Reading a binder against a TfoX N-terminal domain, one mutation at a time

The target is a TfoX N-terminal domain-containing protein from Pseudomonadota.
Target sequence: MAQPYLDNLTALLERTAPDLGEGDVVECRHFFSGAATYVNGRIFMSLTPVGLALKLSETRRDALMAAGGTALRYFPKGPVKTDYVVLPETLTDAVIATLIVESAAYARAQPLPTKKTKTKARSRSGS
Starting binder, a minibinder and our first template: GDRLIIEREKDDPEDGFIKRLIIIRTRSEDGKIVVWEVRFYLKERGSDEDFTLAPEQRAVLTPEEAEEFLIELENFLNFIGMPLTEEEVELLSQ

A model of the two together, with the target as the first chain:
């Protein structure tokens, strides 16, 4: 379904090796037309045809947009997910790793959404 | 086979779109195959244009894969502000 995106997102995490801390559960899953990464069941990163997107603070999103990042629009001509930014393609792996750590921390610090990602029962993570 | 259709529409105050969702789940007579079809239609509130069909999802799955697909669908619908109702989850889980 979204096989190349899940493989690519997994490889990105392996390659960047972000220091996400010992107590957190991080997993990648298929996410409709791409793949997404969750920390303790909270989505914070996605890789889809529109690019690599991260949930980040407004200040960081503004800085990234000034540097070539774009708004996350999941469907053509559809709504924008304003708490995300699609990263510029010019970033190095080292910078991406730093942003992944920041994004995971940001997502963990946010109030719980109206509904959580289900992680129970039939969840057979790749670890 | 067995066919379940869910249709719903939401005028979303958070992002200013009117969203339509159609979910069709069909099970083969022998129970070995489940087909999921998911369609989204989008329109900006107040636009005089017709709804635009977003890229649709169609999957031909085993029953086990279909259970995982429901989880993916729930996650995505929550992400876009169209969470399934308790009744819809119950129907799709059967």
Every structure and every verdict on binding below is computed; nothing here has been measured.

1. Q: Suppose V38->I were present, on the binder's strand 3. Would this binder become a poorer binder of the target?
A: Yes, a poorer one, by prediction. V38 rests against the target's F32, and I38 touches the same residue. The swap adds only a little greasy bulk, and the listed contacts don't explain the loss. The template keeps V38.

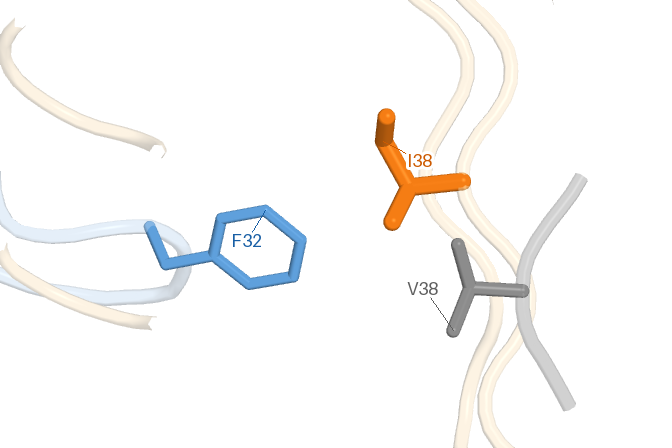
V38->I on the binder, with the old side chain in gray, the new one in orange and the target's F32 in blue. Only one of the repeated predictions is pictured each time, with dashes for its possible hydrogen bonds; the text follows the consensus of the predictions, so the two can differ.

2. Q: Would the F69->K variant, altered on the binder's helix 1, hurt the binder's grip on the target?
A: Yes, it is predicted to weaken binding severely. In the template, F69 lies against the target's M1. With K69, the model no longer settles on a trustworthy placement of the binder, so there are no new contacts to read. A likely reason is that a charged lysine is a poor stand-in for an aromatic ring that was covering a greasy methionine. The template keeps F69.

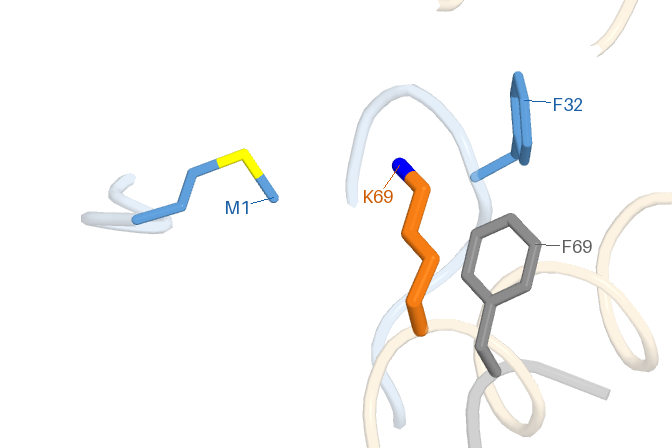
F69->K on the binder, shown near the target's M1 and F32.

3. Q: In terms of binding, is the variant with R8->L (strand 1), T52->D and P55->F (both strand 4) an improvement or a regression over the running best?
A: A large improvement, as modelled. Before, neither R8 nor T52 has a steady contact with the target, and P55 sits on the target's P76. Afterwards, L8 reaches A121, D52 forms a salt bridge with K77, and F55 lies against F32 and F75. The whole binder also shifts: E7 gains a salt bridge with R122, while V38 and Q57 let go of F32. F55 plausibly helps by setting an aromatic ring beside two others, but the three mutations arrive together, so none can claim the gain. All three enter the template.

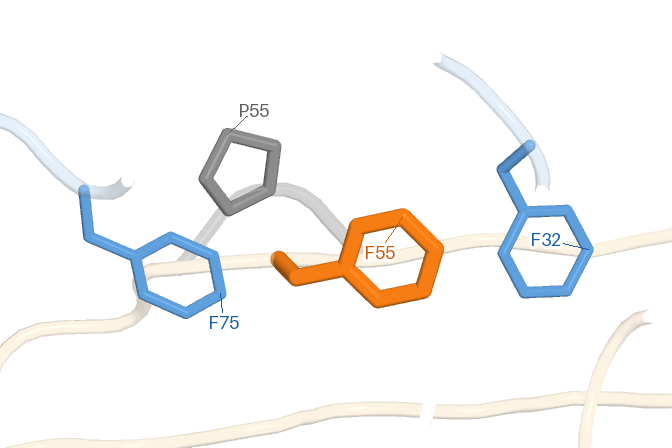
P55->F on the binder, with the old binder laid onto the new pose, beside the target's F32 and F75.

4. Q: Any binding benefit from K10->L, in the middle of the binder's strand 1?
A: Yes, a plain predicted benefit. K10 sits against the target's T117, in a stretch of target rich in lysines. L10 instead covers K116 and K118, its neighbor L8 now touches K118 and K120, and E9 gains a backbone-to-backbone hydrogen bond with T119. The likely reason is charge: leucine takes a positive group away from a positive surface, and its greasy side chain can still lie along the carbon chains of the lysines. L10 joins the template.

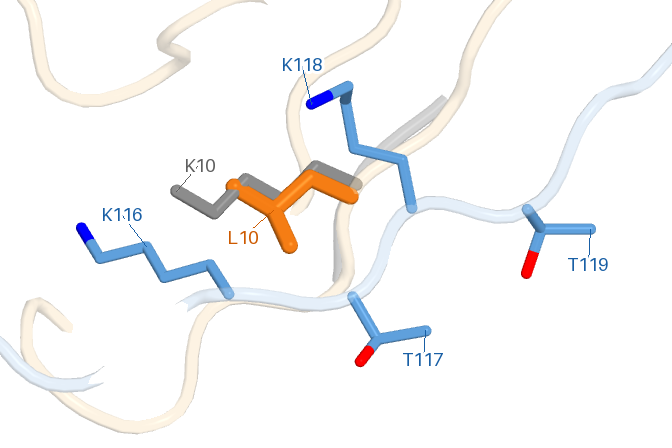
K10->L on the binder, beside the target's K116, T117, K118 and T119.

5. Q: Would D12->E, near the end of strand 1, strengthen how the binder grips the target?
A: No, binding is predicted to stay roughly where it was. D12 has a salt bridge with the target's K116, and E12 keeps one. The binder's E14, which also pairs with K116, loses its own salt bridge. Both side chains are acids, so the longer one probably just redistributes the same attraction. The template keeps D12.

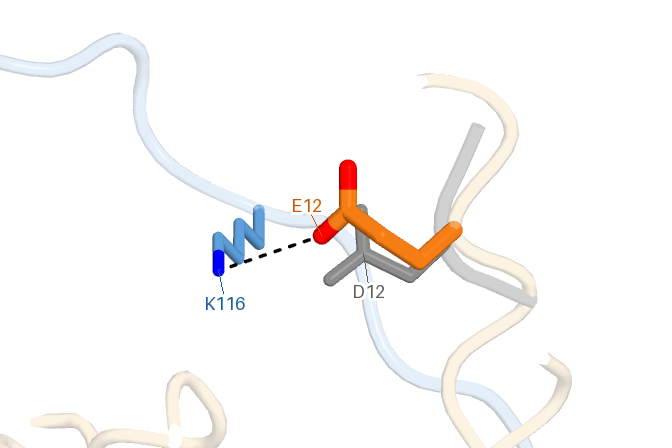
D12->E on the binder, facing the target's K116.

6. Q: Does E7->R, on strand 1, cost us anything in binding to the target?
A: No real cost; the model expects binding to hold. E7 is joined to the target's A121 and R122 through backbone-to-backbone hydrogen bonds, and R7 retains the one to A121. Elsewhere, the binder's R25 comes close to the target's R124, like charge near like. Reversing a charge beside arginines might be expected to hurt, and the contacts don't show why it doesn't. The template keeps E7.

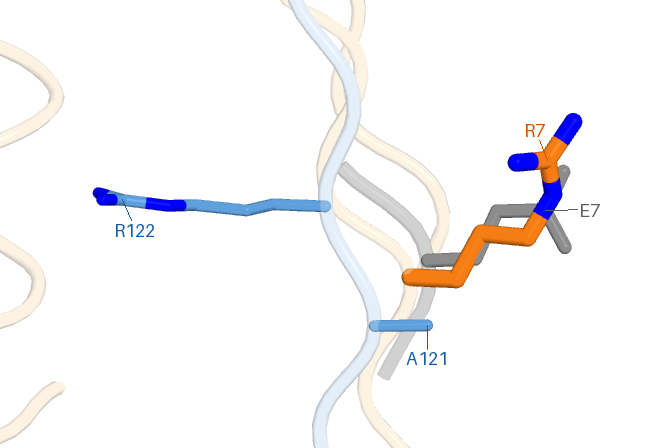
E7->R on the binder, beside the target's A121 and R122.

7. Q: Suppose R3->Y were present, near the start of strand 1. Would this binder become a poorer binder of the target?
A: No, a better one, by a plain predicted margin. R3 meets the target only through a backbone-to-backbone hydrogen bond with G126. Y3 keeps that bond and also lays its side chain against S125 and G126. Further along the strand, E9 picks up backbone hydrogen bonds to T119 and K120, though E7 gives up its bond with A121. The gain probably comes from the ring, which adds contact surface without adding positive charge near the target's arginines. Y3 joins the template.

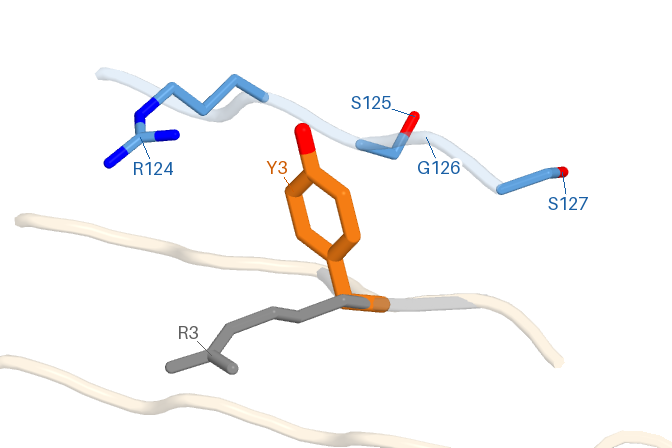
R3->Y on the binder, beside the target's R124, S125, G126 and S127.

8. Q: Would the D52->N variant, altered on strand 4, hurt the binder's grip on the target?
A: No, binding should hold steady, by prediction. D52 has a salt bridge with the target's K77. N52 has no charge to offer and only grazes that lysine. The salt bridge looks real in the model yet seems to be worth little, perhaps because such a polar pair gains little over contact with water. The template keeps D52.

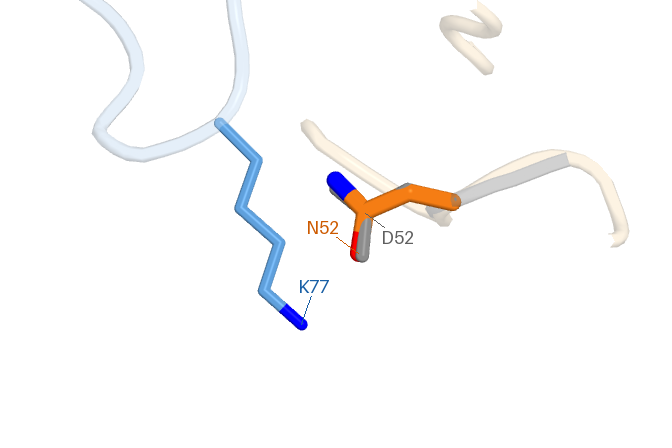
D52->N on the binder, facing the target's K77.

9. Q: In terms of binding, is the L8->E variant, on strand 1, an improvement or a regression over the running best?
A: Neither; it is predicted to perform on par. L8 covers the target's K118 and A121. E8 leaves A121 but stays on K118 and adds a salt bridge there. Meanwhile the binder's E88 loses its own salt bridge with K118, and M82 drops away from it. One kind of contact with the lysine seems to be exchanged for another. The template keeps L8.

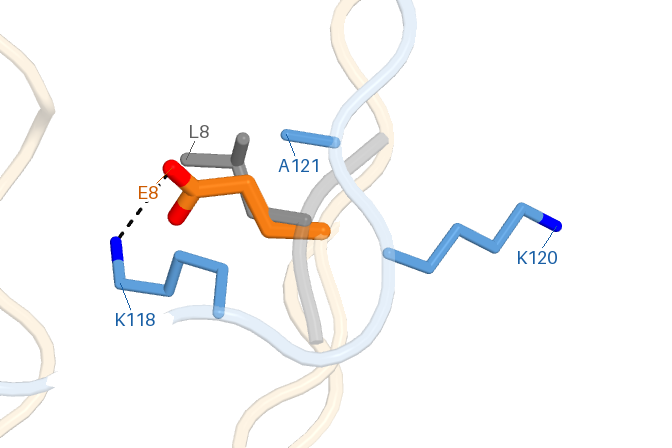
L8->E on the binder, beside the target's K118, K120 and A121.

10. Q: Any binding benefit from E72->H and F79->D, both on helix 1, together with G81->Q in the loop after it?
A: None. It's a serious liability, according to the model. E72 touches the target's H30, F31 and F32 and hydrogen-bonds to the backbone of F32; H72 meets only R29. F79 spreads over F31, S46, T48, Y74 and K81. D79 gains a salt bridge with K81 and hydrogen bonds to Y74 and Y84, but no longer reaches S46 or T48. Q81 adds a hydrogen bond to K116, where G81 has almost no contact. Losing the large ring at 79 is a reasonable suspect, but the round can't separate the three. The template is unchanged.

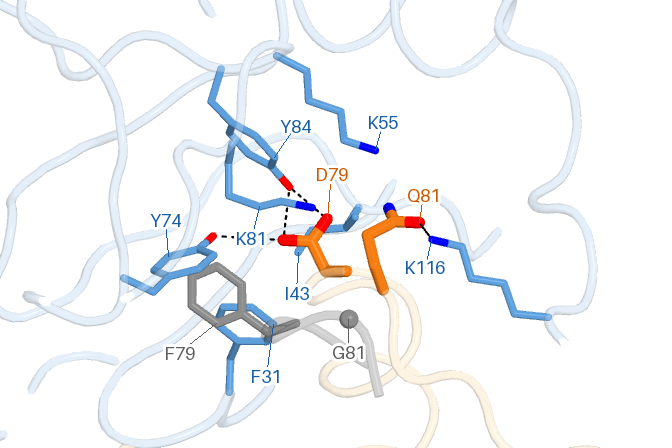
F79->D and G81->Q on the binder, with target residues including F31, Y74, K81, Y84 and K116.

11. Q: Would E9->Q, on strand 1, strengthen how the binder grips the target?
A: No, binding is predicted to stay roughly where it was. E9 has a salt bridge with the target's K120, and Q9 loses it. The backbone hydrogen bonds to T119 and K120 remain, and so does the side chain's contact with K120. The strand's backbone pairing probably matters more here than the charge. The template keeps E9.

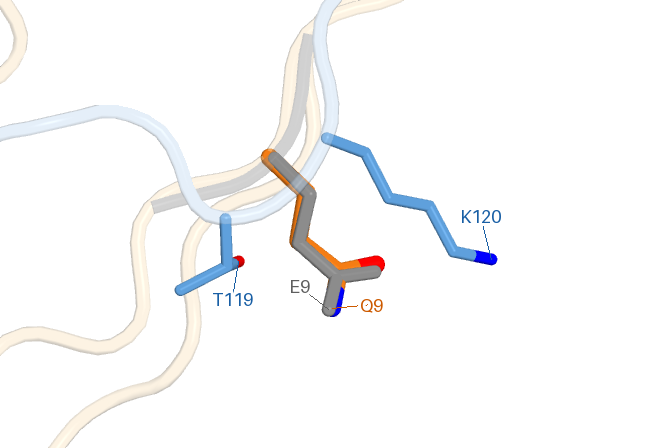
E9->Q on the binder, beside the target's T119 and K120.

12. Q: Does the trio E7->R (strand 1), Q57->F (strand 4) and N75->A (helix 1) cost us anything in binding to the target?
A: Yes, binding is lost, by prediction. R7 gives up E7's salt bridge with the target's R122 and comes close to R124, another positive charge. F57 rests on F32, which Q57 only brushes. A75 still touches F31 but leaves R29 and loses N75's hydrogen bond to the backbone of H30. Alanine has no polar group to replace that bond, a plausible part of the loss. E7->R alone made little difference on an earlier template, but the blame can't be assigned from this round. The template is unchanged.

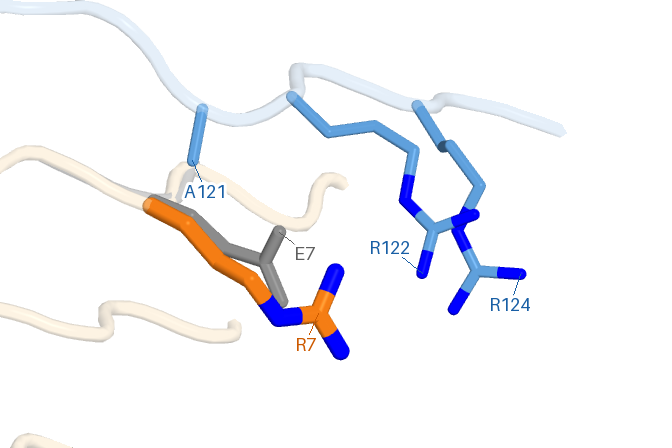
E7->R on the binder, beside the target's A121, R122 and R124.

13. Q: Suppose D15->N were present, in the loop after strand 1. Would this binder become a poorer binder of the target?
A: Yes, a poorer one, as predicted. D15 sits against the target's P79, while N15 makes only faint contact with P79 and V80. Nearby, the binder's D12 and E14 lose their packing against K116. Asparagine is close to aspartate in size but lacks its negative charge, which may matter beside a lysine-rich surface. The template keeps D15.

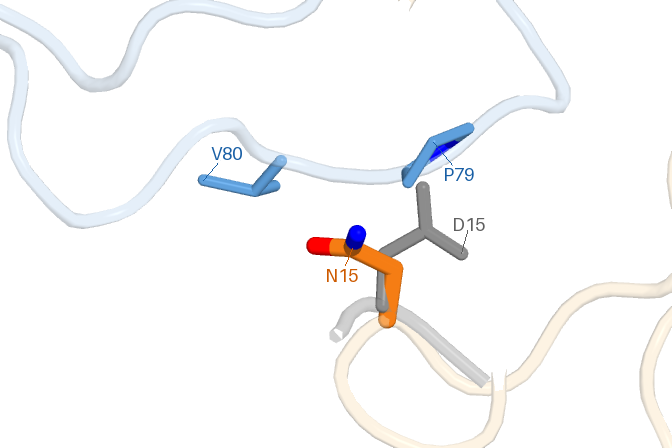
D15->N on the binder, beside the target's P79 and V80.

14. Q: Would the variant with Y3->R (strand 1), G46->D (a loop) and F79->E (helix 1) hurt the binder's grip on the target?
A: Yes, it is predicted to weaken binding. R3 keeps the backbone bond to the target's G126 but loses the packing Y3 had on S125 and G126. Position 46 has no steady contact before or after. F79 leaves S46 and T48 when it becomes E79, which gains hydrogen bonds to Y74 and Y84. Trading a ring for a charged chain at 79 may hurt, as may losing the one at 3; the round doesn't tell them apart. The template is unchanged.

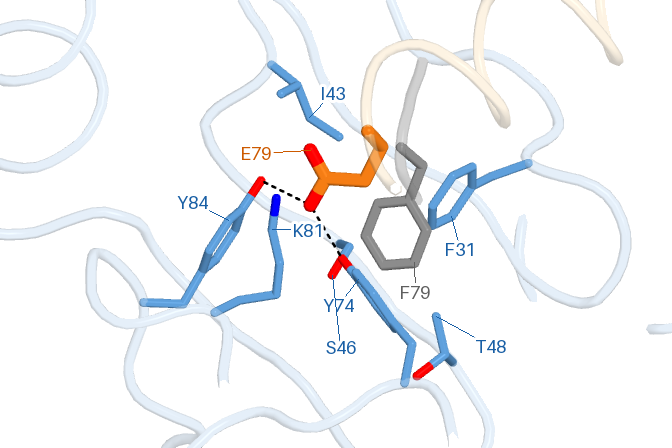
F79->E on the binder, with target residues including F31, S46, T48, Y74, K81 and Y84.

15. Q: In terms of binding, is the D2->H variant, at the outer end of strand 1, an improvement or a regression over the running best?
A: Neither; the model puts it on par. D2 only grazes the target's G126 and S127, and H2 forms a hydrogen bond to S127. A single polar contact at the edge of the interface probably adds little. The template keeps D2.

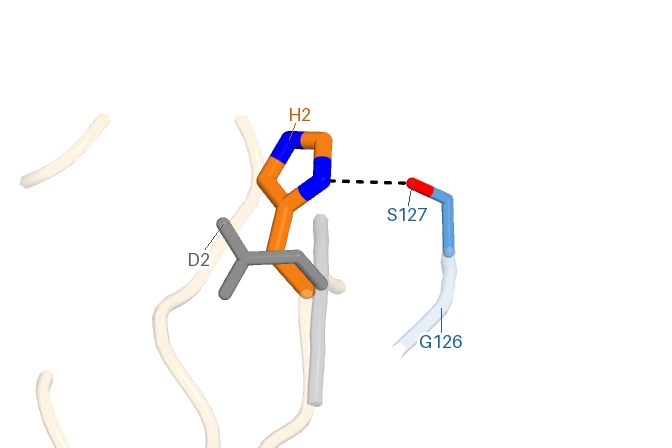
D2->H on the binder, beside the target's G126 and S127.

16. Q: Any binding benefit from L10->E (strand 1), F76->Y (helix 1) and P83->D (a loop) together?
A: None. It's a heavy predicted liability. E10 stays on the target's K116 and K118 and even adds a salt bridge with K118. Y76 still touches F31 and F32 but loses Y74. D83 keeps the backbone hydrogen bond to K118 that P83 has. Elsewhere, E14 lets go of K116. Tyrosine's added hydroxyl may sit badly among the target's aromatic rings, but the mutations come together and the contacts don't account for so large a drop. The template is unchanged.

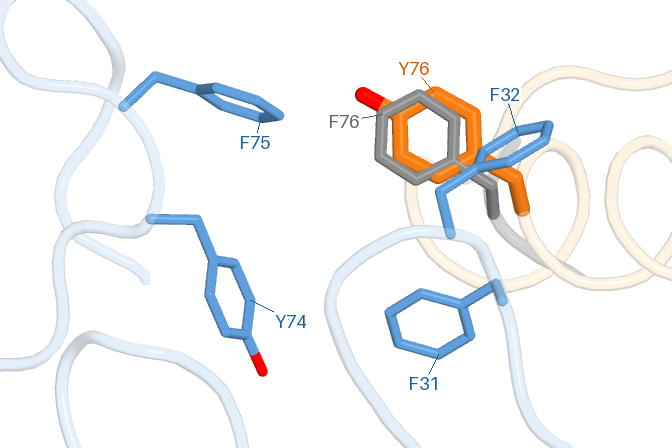
F76->Y on the binder, beside the target's F31, F32, Y74 and F75.

17. Q: Would E72->K, on helix 1, strengthen how the binder grips the target?
A: No, binding is predicted to stay roughly where it was. K72 touches the target's H30, F31 and F32 just as E72 does, but loses the hydrogen bond to the backbone of F32. The shared packing probably carries most of what this position offers. The template keeps E72.

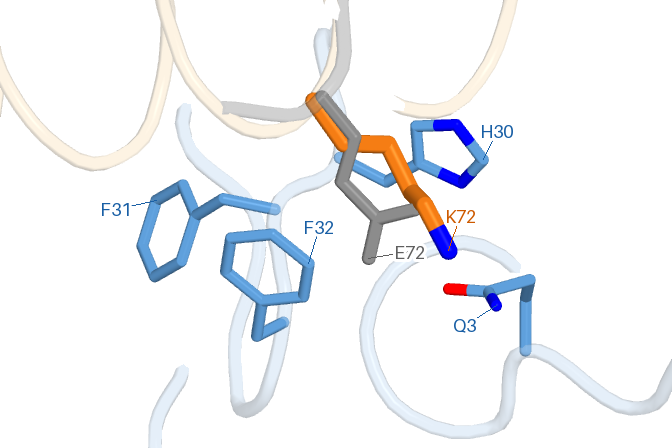
E72->K on the binder, with the target's Q3, H30, F31 and F32.

The overall best is therefore the template left by round 7, which carries R3->Y, R8->L, K10->L, T52->D and P55->F. It is predicted to bind far better than the start.
Final binder: GDYLIIELELDDPEDGFIKRLIIIRTRSEDGKIVVWEVRFYLKERGSDEDFDLAFEQRAVLTPEEAEEFLIELENFLNFIGMPLTEEEVELLSQ

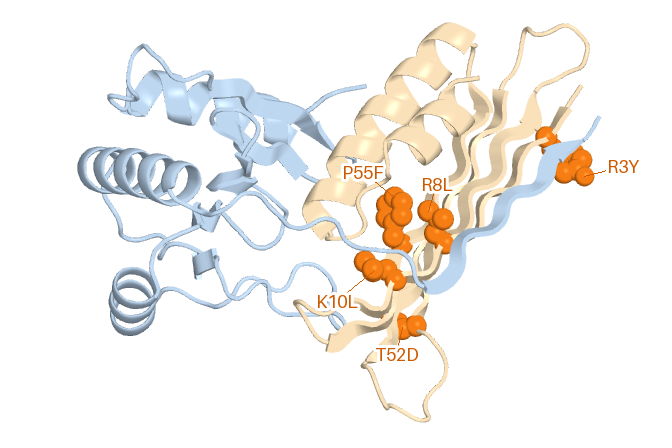
The whole final complex, with the target in pale blue, the binder in pale orange and the side chains that differ from the start as orange spheres.

What this target wants from a binder

The predictions favor two surfaces working together. The first is the binder's strand 1, which pairs backbone to backbone with the target's strand from T119 to G126. Along it, a tyrosine at 3 and a leucine at 10 are each favored over the positive residue they replaced. Position 8 accepts leucine or glutamate about equally. Acids suit the lysine-rich side, but most single salt bridges look dispensable: E9->Q and D52->N cost little. D15 is the exception and is best kept.

The second surface is greasy and aromatic, built around the target's F31, F32, Y74 and F75. Here the binder's F55, F69, F76 and F79 supply the rings. The evidence is clearest for F69, where lysine alone is ruinous in the model. For F55, F76 and F79 it comes only from combined mutations, though both rounds that put an acid at 79 lose binding. V38 is better left as valine, and N75's hydrogen bond to the backbone of H30 is worth keeping as a precaution. Position 72 is more forgiving, since lysine there does about as well as glutamate.

What to avoid, then, is a lysine at 10 facing the target's own lysines, a charge in place of the ring at 69 and, more tentatively, an acid at 79. A new salt bridge or hydrogen bond is not enough by itself: several variants gain one and are still predicted to bind no better, or worse.